# Side-chain replacements in an antibody Fv directed at ribosomal protein uS9

A surface that mixes exposed hydrophobic groups with charges of both signs poses a chemical problem: a binder must cover the nonpolar parts without stranding a charge away from water or a partner. The site considered here, on the bacterial small ribosomal subunit protein uS9, was such a surface.

Target sequence: MDDRTYATGRRKEAIAKVWIRPGQGEIIVNNKEMGAYFNRKTAEMVVRQPMVLTETLTSVDIKATVLGGGLSGQAGALRLGISKALMFSNPDFRAPLKKAGFLTRDSRKVERKKYGRPGARKRFQFSKR

Starting Fv: VH: EVQLVQSGAEVKKPGASVKVSCKASGYTFDEDISHWVRQAPGQGLEWIGGIVPGHDVIYYRRKFQGRVTMTADTSTSTVYMELSSLRSEDTAVYYCARNDYERLGGSSAIIYWGQGTLVTVSS VL: DVQVTQSPSSLSASVGDRVTITCRSSQSLLSRLGKNGLSWYLHKPGKAPQLLIYDASTRASGVPDRFSGSGSGTDFTLTISSLQPEDFATYYCLQYRYLPPTFGQGTKVEIK

A model of the two together, with the target as the first chain:
Amino acid sequence: MDDRTYATGRRKEAIAKVWIRPGQGEIIVNNKEMGAYFNRKTAEMVVRQPMVLTETLTSVDIKATVLGGGLSGQAGALRLGISKALMFSNPDFRAPLKKAGFLTRDSRKVERKKYGRPGARKRFQFSKR
Amino acid sequence: EVQLVQSGAEVKKPGASVKVSCKASGYTFDEDISHWVRQAPGQGLEWIGGIVPGHDVIYYRRKFQGRVTMTADTSTSTVYMELSSLRSEDTAVYYCARNDYERLGGSSAIIYWGQGTLVTVSS
Amino acid sequence: DVQVTQSPSSLSASVGDRVTITCRSSQSLLSRLGKNGLSWYLHKPGKAPQLLIYDASTRASGVPDRFSGSGSGTDFTLTISSLQPEDFATYYCLQYRYLPPTFGQGTKVEIK
């Protein structure tokens, strides 16, 4: 195939496989336009969030396959996959996507596991914290 | 300190496949990009592709699409690159490499390099 | 793909000389966040490449201050203010603003 960025996302029982490339804003999910696939404004909004945040809504094309779970879970899985692919494609997107919580299933749990607290922040000052 | 340790040198015949491993130690952060770069004799450095193990993100340079497969085992902090349908032009030293977002203030610049794996393809 | 071209392809210099290597990109490497996605590497035969400069001008930790990077957009320069015996190597620039990342062809620095 081509030089698209491939990523996967998971939420509950839903799995999304995502291919992203520079483009015009087309979003195809399971061979349907995204709106026609979800037919649900809240799901469509969730899927668009990473592209709205990174201002790429009209500059990337997305092809995806989703399976398992319900439509809400599939939208979340798709958001995660899109966010991972965007971060790889443009490192400038990493910080805002991570801050928004779009790069992990559960950002608090994953963040705590990854960083641990070996003592760097163990002792807060008694000032404003 | 971070170390990337690659598997040993390989000698292959044309048409075969090779799989090179790269194990990271002293480093557990899985949001960073793992890169593969090669240098053929008398040539410059050439980027092959990249993978983000913790996010299952993959990108292959078009030249290698269809012949390269990159995988990762996050439980062992190891990434792999397999190159199939080998040709004599694939003779090169293959490097794994990584960035470190935390150390480089959010930059994706490559900082850690493996020692290199010589792959020789001879008829 | 974004092309990056180094100049010169090789040079001869003496210990103590000031050395300048340039890297020119076919597209601007300056992001909206004001960072240039360009790095410089030192590479010796039989060894892994070593990062010298990232984001065009930031010296990597442990790199001697005789190495400096400058430039923005499409034109970038690596300067070695006083060449030392250990600096004889091949130098590469790498652009990482766009996929795929692409290396310059290299500049070999030889002792005169």

All structures and outcomes were computed rather than measured, so every effect on binding should be read as a prediction. HC and LC denote the binder's heavy and light chains, each numbered sequentially rather than by an antibody convention. Each candidate was compared with the parent sequence, meaning the best design up to that point.

In the starting model, HC I33, V52, V57 and Y59 gathered with LC L99 around target F88. Charged target residues, including E55, D92, R94 and K98, met other binder side chains.

## HC E31->Q

HC E31->Q was likely a setback for predicted binding. The glutamate had formed salt bridges with R94 and K98 on a target helix, whereas the candidate could not be placed reliably on the target. Glutamine has nearly the same shape without the charge, which suggested that the charge mattered beside this basic pair.

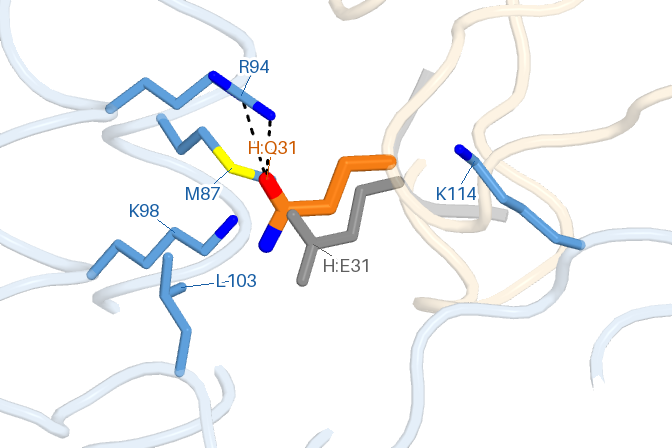
HC E31->Q near target M87, R94 and K98, with the old side chain in gray, the new one in orange and target residues in blue. In every panel, a dashed line is a polar contact in that particular model; a bond that most other predictions lack is treated as absent in the text.

## HC I58->R

The prediction for HC I58->R was, in brief, much better. The backbone of this residue in the second HC loop was hydrogen-bonded to the backbone of Y6 in a target strand. Arginine kept that bond and also packed against Y6, while the binder shifted and HC R62 reached target D3. Arginine's long chain and flat guanidinium group suit an aromatic neighbour, although the shift may also have contributed. The replacement was carried forward.

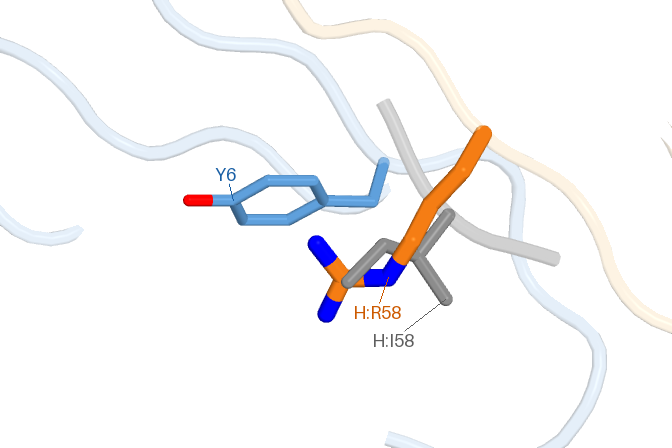
HC I58->R beside target Y6.

## HC E31->W / HC Y101->W / LC L99->V

In the HC E31->W / HC Y101->W / LC L99->V candidate, modelled binding was far weaker than in the parent sequence. HC E31 had paired with target R94 and K98, HC Y101 had rested against R94, and LC L99 had covered target F88 and S89. No dependable arrangement emerged for the candidate. Lost charge, added bulk and a shortened hydrophobic contact were all plausible causes, but they could not be separated.

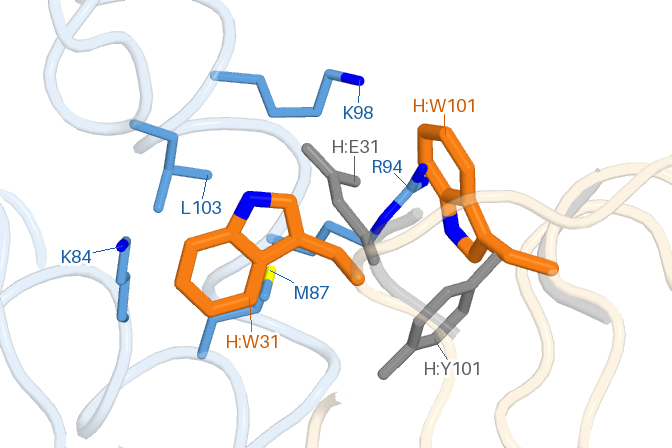
HC E31->W / HC Y101->W, superimposed on the earlier design's pose, near target M87, R94 and K98.

## HC Y101->I

HC Y101->I was predicted to be a setback. Isoleucine in the third HC loop still packed against target R94, but the binder moved. HC Y59 lost its hydrogen bond to the backbone of target D3, and HC Q65 parted from target D2. A flat ring may have supported the arginine better than a branched aliphatic group did.

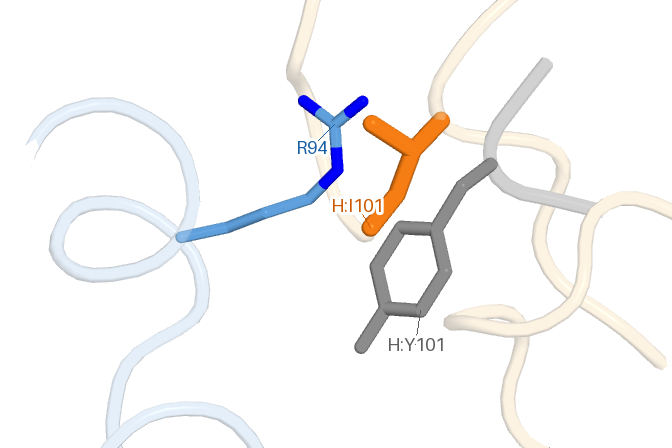
HC Y101->I beside target R94.

## HC D30->Y / HC R58->K / HC Y101->Q

The computed verdict on HC D30->Y / HC R58->K / HC Y101->Q was much worse. In the parent sequence, HC D30 had no persistent partner, while HC R58 and Y101 lay against target Y6 and R94, respectively. The candidate's placement was too uncertain to assign new contacts. Disturbing both arginine–tyrosine pairings may have been costly, but no single replacement could be blamed.

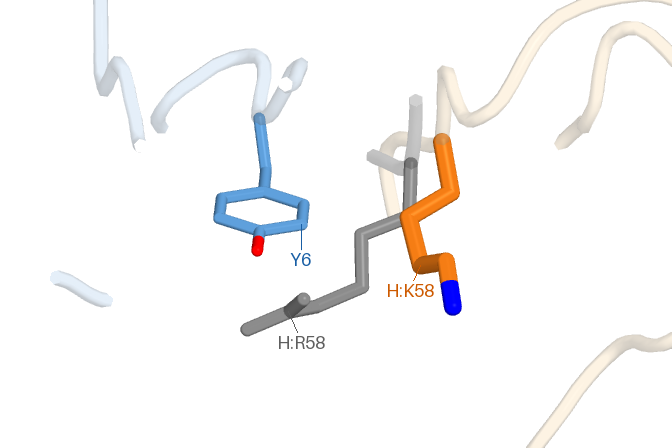
HC R58->K beside target Y6.

## HC E31->D / HC R58->K / LC R32->S

With HC E31->D / HC R58->K / LC R32->S, the expected hold on the target was weaker than that of the parent sequence. Aspartate preserved the salt bridges to target R94 and K98, and lysine preserved the backbone bond and packing at target Y6. Serine, however, gave up the salt bridge between LC R32 and target E55. The binder also shifted, and HC Y59 lost its hydrogen bond to target D3. The missing ion pair offered one explanation, although the two conservative replacements could have contributed.

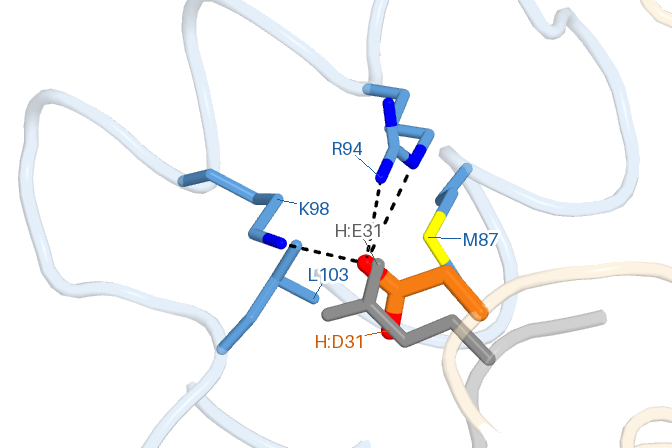
HC E31->D near target M87, R94 and K98.

## LC G37->Y

LC G37->Y was likely a large improvement in predicted binding. Glycine in the first LC loop had made no lasting contact, whereas tyrosine packed against P91 and D92 in a target loop and hydrogen-bonded to D92. Tyrosine combines a ring that can cover proline with a hydroxyl that can engage aspartate. These additions apparently outweighed what was lost as the binder resettled: packing of HC D56 on target T8 and of HC S108 on P91, and the hydrogen bond from HC Y59 to target D3. The replacement joined HC R58 in the parent sequence.

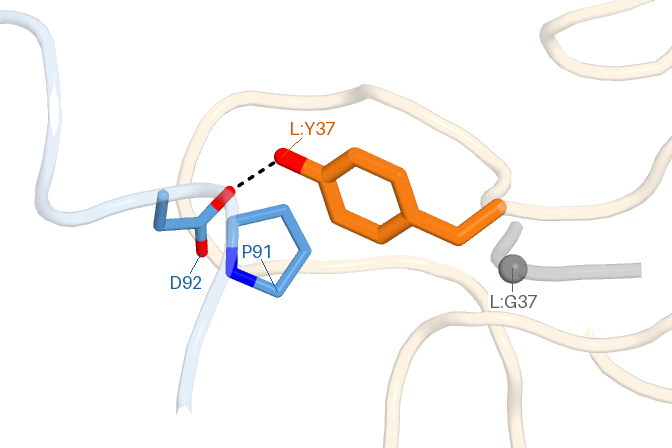
LC G37->Y beside target P91 and D92.

## HC E31->T / HC R58->L / HC Y101->F

Put briefly, HC E31->T / HC R58->L / HC Y101->F was predicted to be far worse. Threonine touched target M87 and hydrogen-bonded to R94, but the salt bridges to R94 and K98 were gone. Leucine maintained the contacts with target Y6, and phenylalanine those with R94. In the shifted complex, HC D56 gained packing and a backbone hydrogen bond with target T8. The result agreed with a need for negative charge at HC 31, without isolating that effect.

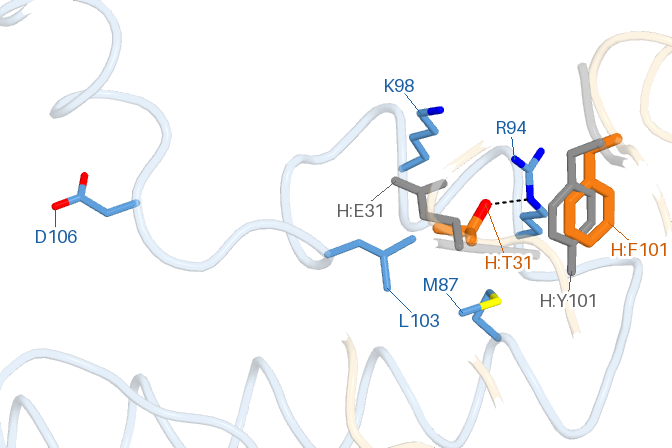
HC E31->T / HC Y101->F near target M87, R94 and K98.

## HC D56->N / HC R58->G / LC R32->Y

In the HC D56->N / HC R58->G / LC R32->Y candidate, computed binding fell far below that of the parent sequence. The original residues had engaged target T8, Y6 and E55, respectively, and the candidate yielded no trustworthy binding geometry. Glycine removes side-chain packing and loosens the backbone, while tyrosine cannot form a salt bridge, so several losses may have combined.

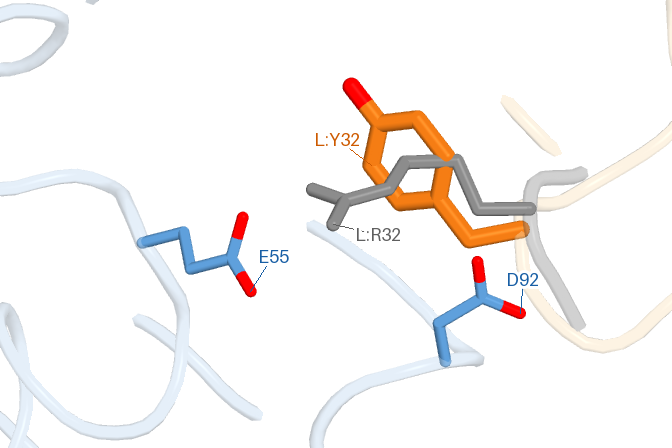
LC R32->Y, superimposed on the earlier design's pose, near target E55 and D92.

## HC D56->R

HC D56->R was likely a step backward in modelled affinity. Aspartate had hydrogen-bonded to target T8, whereas arginine only grazed Y6, A7 and T8. A short hydrogen-bond acceptor appeared to suit this target strand better than a long cation.

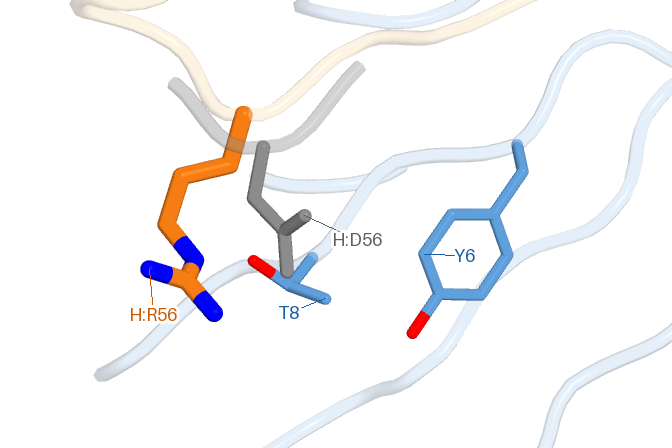
HC D56->R near target Y6 and T8.

## HC D56->F / LC L33->Q / LC R97->P

In a word, the prediction for HC D56->F / LC L33->Q / LC R97->P was worse. Phenylalanine lost the hydrogen bond to target T8 and merely brushed the strand. Glutamine kept leucine's packing on target D92 and added hydrogen bonds to it, while proline, like the arginine before it, skimmed the region around target P91. A shift brought further contacts, including a hydrogen bond from LC Y96 to the backbone of target F88. These gains did not account for the outcome, which may again have reflected the loss of HC D56.

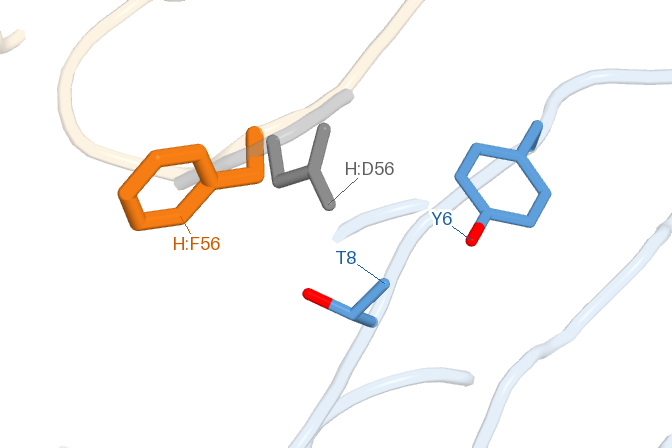
HC D56->F near target Y6 and T8.

## HC H55->L / HC S108->E / LC R97->L

In the HC H55->L / HC S108->E / LC R97->L candidate, predicted binding was stronger than in the parent sequence. HC L55 retained histidine's backbone hydrogen bond and packing with target K84 and also reached M87. HC E108 and LC L97 both packed against target P91, which their predecessors had scarcely met. HC E108 also formed a salt bridge with target R94, while HC E31 exchanged its own salt bridge to R94 for a backbone hydrogen bond.

Fuller nonpolar coverage and the relocated ion pair could each have helped, and their shares remained unresolved. All three replacements were carried forward.

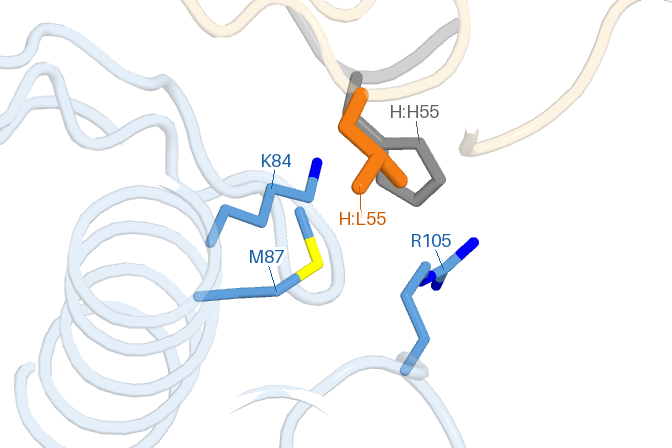
HC H55->L near target K84, M87 and R105.

## LC Y37->N

LC Y37->N was expected to be a setback. Asparagine made only glancing contact with target P91 and lost tyrosine's packing and hydrogen bond at D92. New backbone hydrogen bonds from LC R32 and L33 to target D92 apparently did not compensate. The position seemed to need the reach and surface of the ring as well as a polar group.

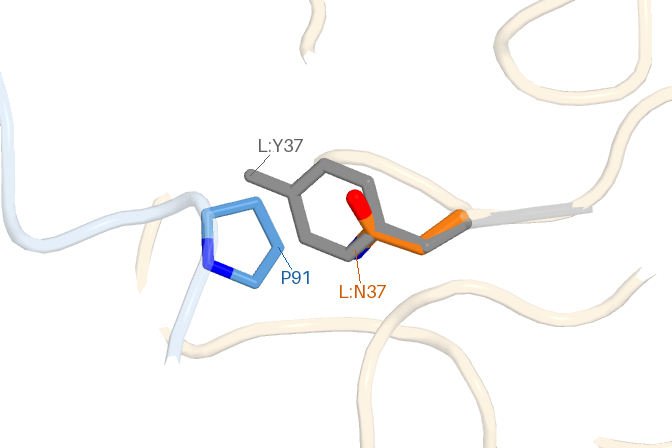
LC Y37->N beside target P91, with the old binder superimposed on the new pose.

## LC L99->Y

The modelled result of LC L99->Y was, in short, much worse. Tyrosine in the third LC loop packed against target F88 and S89, as leucine had, and HC R62 gained contact with target M1. The contacts did not explain the decline, though a poorly fitting ring or a buried hydroxyl was conceivable.

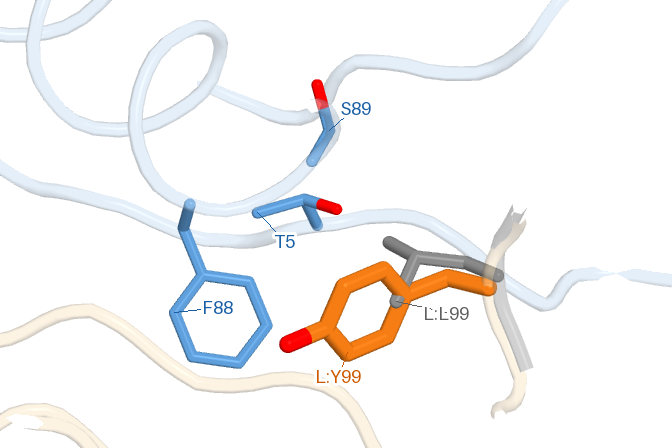
LC L99->Y near target T5, F88 and S89.

## LC L99->F

With LC L99->F, computed binding was far weaker than in the parent sequence. Packing against target F88 and S89 again persisted, while HC D32 gained a salt bridge to target R94 and HC D56 packed against target T8. Because phenylalanine lacks a hydroxyl, that group could not explain both aromatic results. The size or rigid shape of the ring was the likelier cause, although the contacts did not show it.

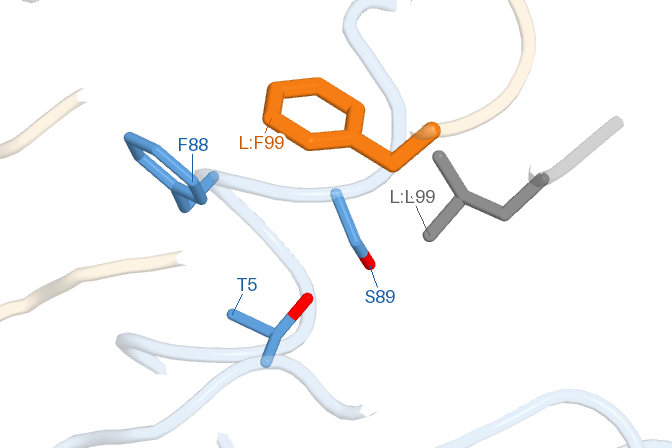
LC L99->F near target T5, F88 and S89.

## Resulting design and preferences of the site

The best design overall carried HC H55->L / HC I58->R / HC S108->E / LC G37->Y / LC R97->L. It was predicted to bind far better than the starting Fv, and its interface was modelled with confidence.

Final Fv: VH: EVQLVQSGAEVKKPGASVKVSCKASGYTFDEDISHWVRQAPGQGLEWIGGIVPGLDVRYYRRKFQGRVTMTADTSTSTVYMELSSLRSEDTAVYYCARNDYERLGGSEAIIYWGQGTLVTVSS VL: DVQVTQSPSSLSASVGDRVTITCRSSQSLLSRLGKNYLSWYLHKPGKAPQLLIYDASTRASGVPDRFSGSGSGTDFTLTISSLQPEDFATYYCLQYLYLPPTFGQGTKVEIK

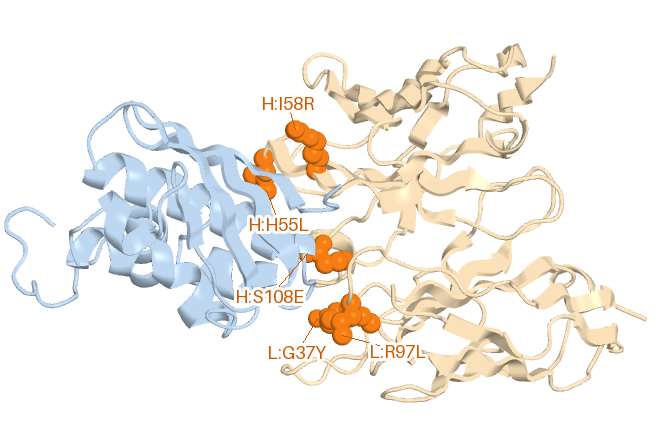
The whole final complex, with the target in pale blue, the binder in pale orange and side chains that differ from the start as orange spheres.

The predictions favored a binder that surrounded target F88 with HC I33, V52, V57 and Y59 and LC L99. Of these, only LC 99 was varied, and leucine was strongly preferred there over tyrosine or phenylalanine. The clearest individual gains came from arginine at HC 58, against target Y6, and tyrosine at LC 37, against target P91 and D92. Leucines at HC 55 and LC 97 and glutamate at HC 108 were favored as a group, covering target M87 and P91 and pairing with R94.

Around this core, the predictions favored glutamate at HC 31 and tyrosine at HC 101 near target R94, and aspartate at HC 56 beside target T8. Arginine at LC 32, opposite target E55, was supported only by combined replacements. They disfavored neutralizing HC 31, placing bulky residues at HC 56, exchanging the rings at HC 101 or LC 37 for smaller side chains, and introducing a ring at LC 99, even when the model gained contacts elsewhere.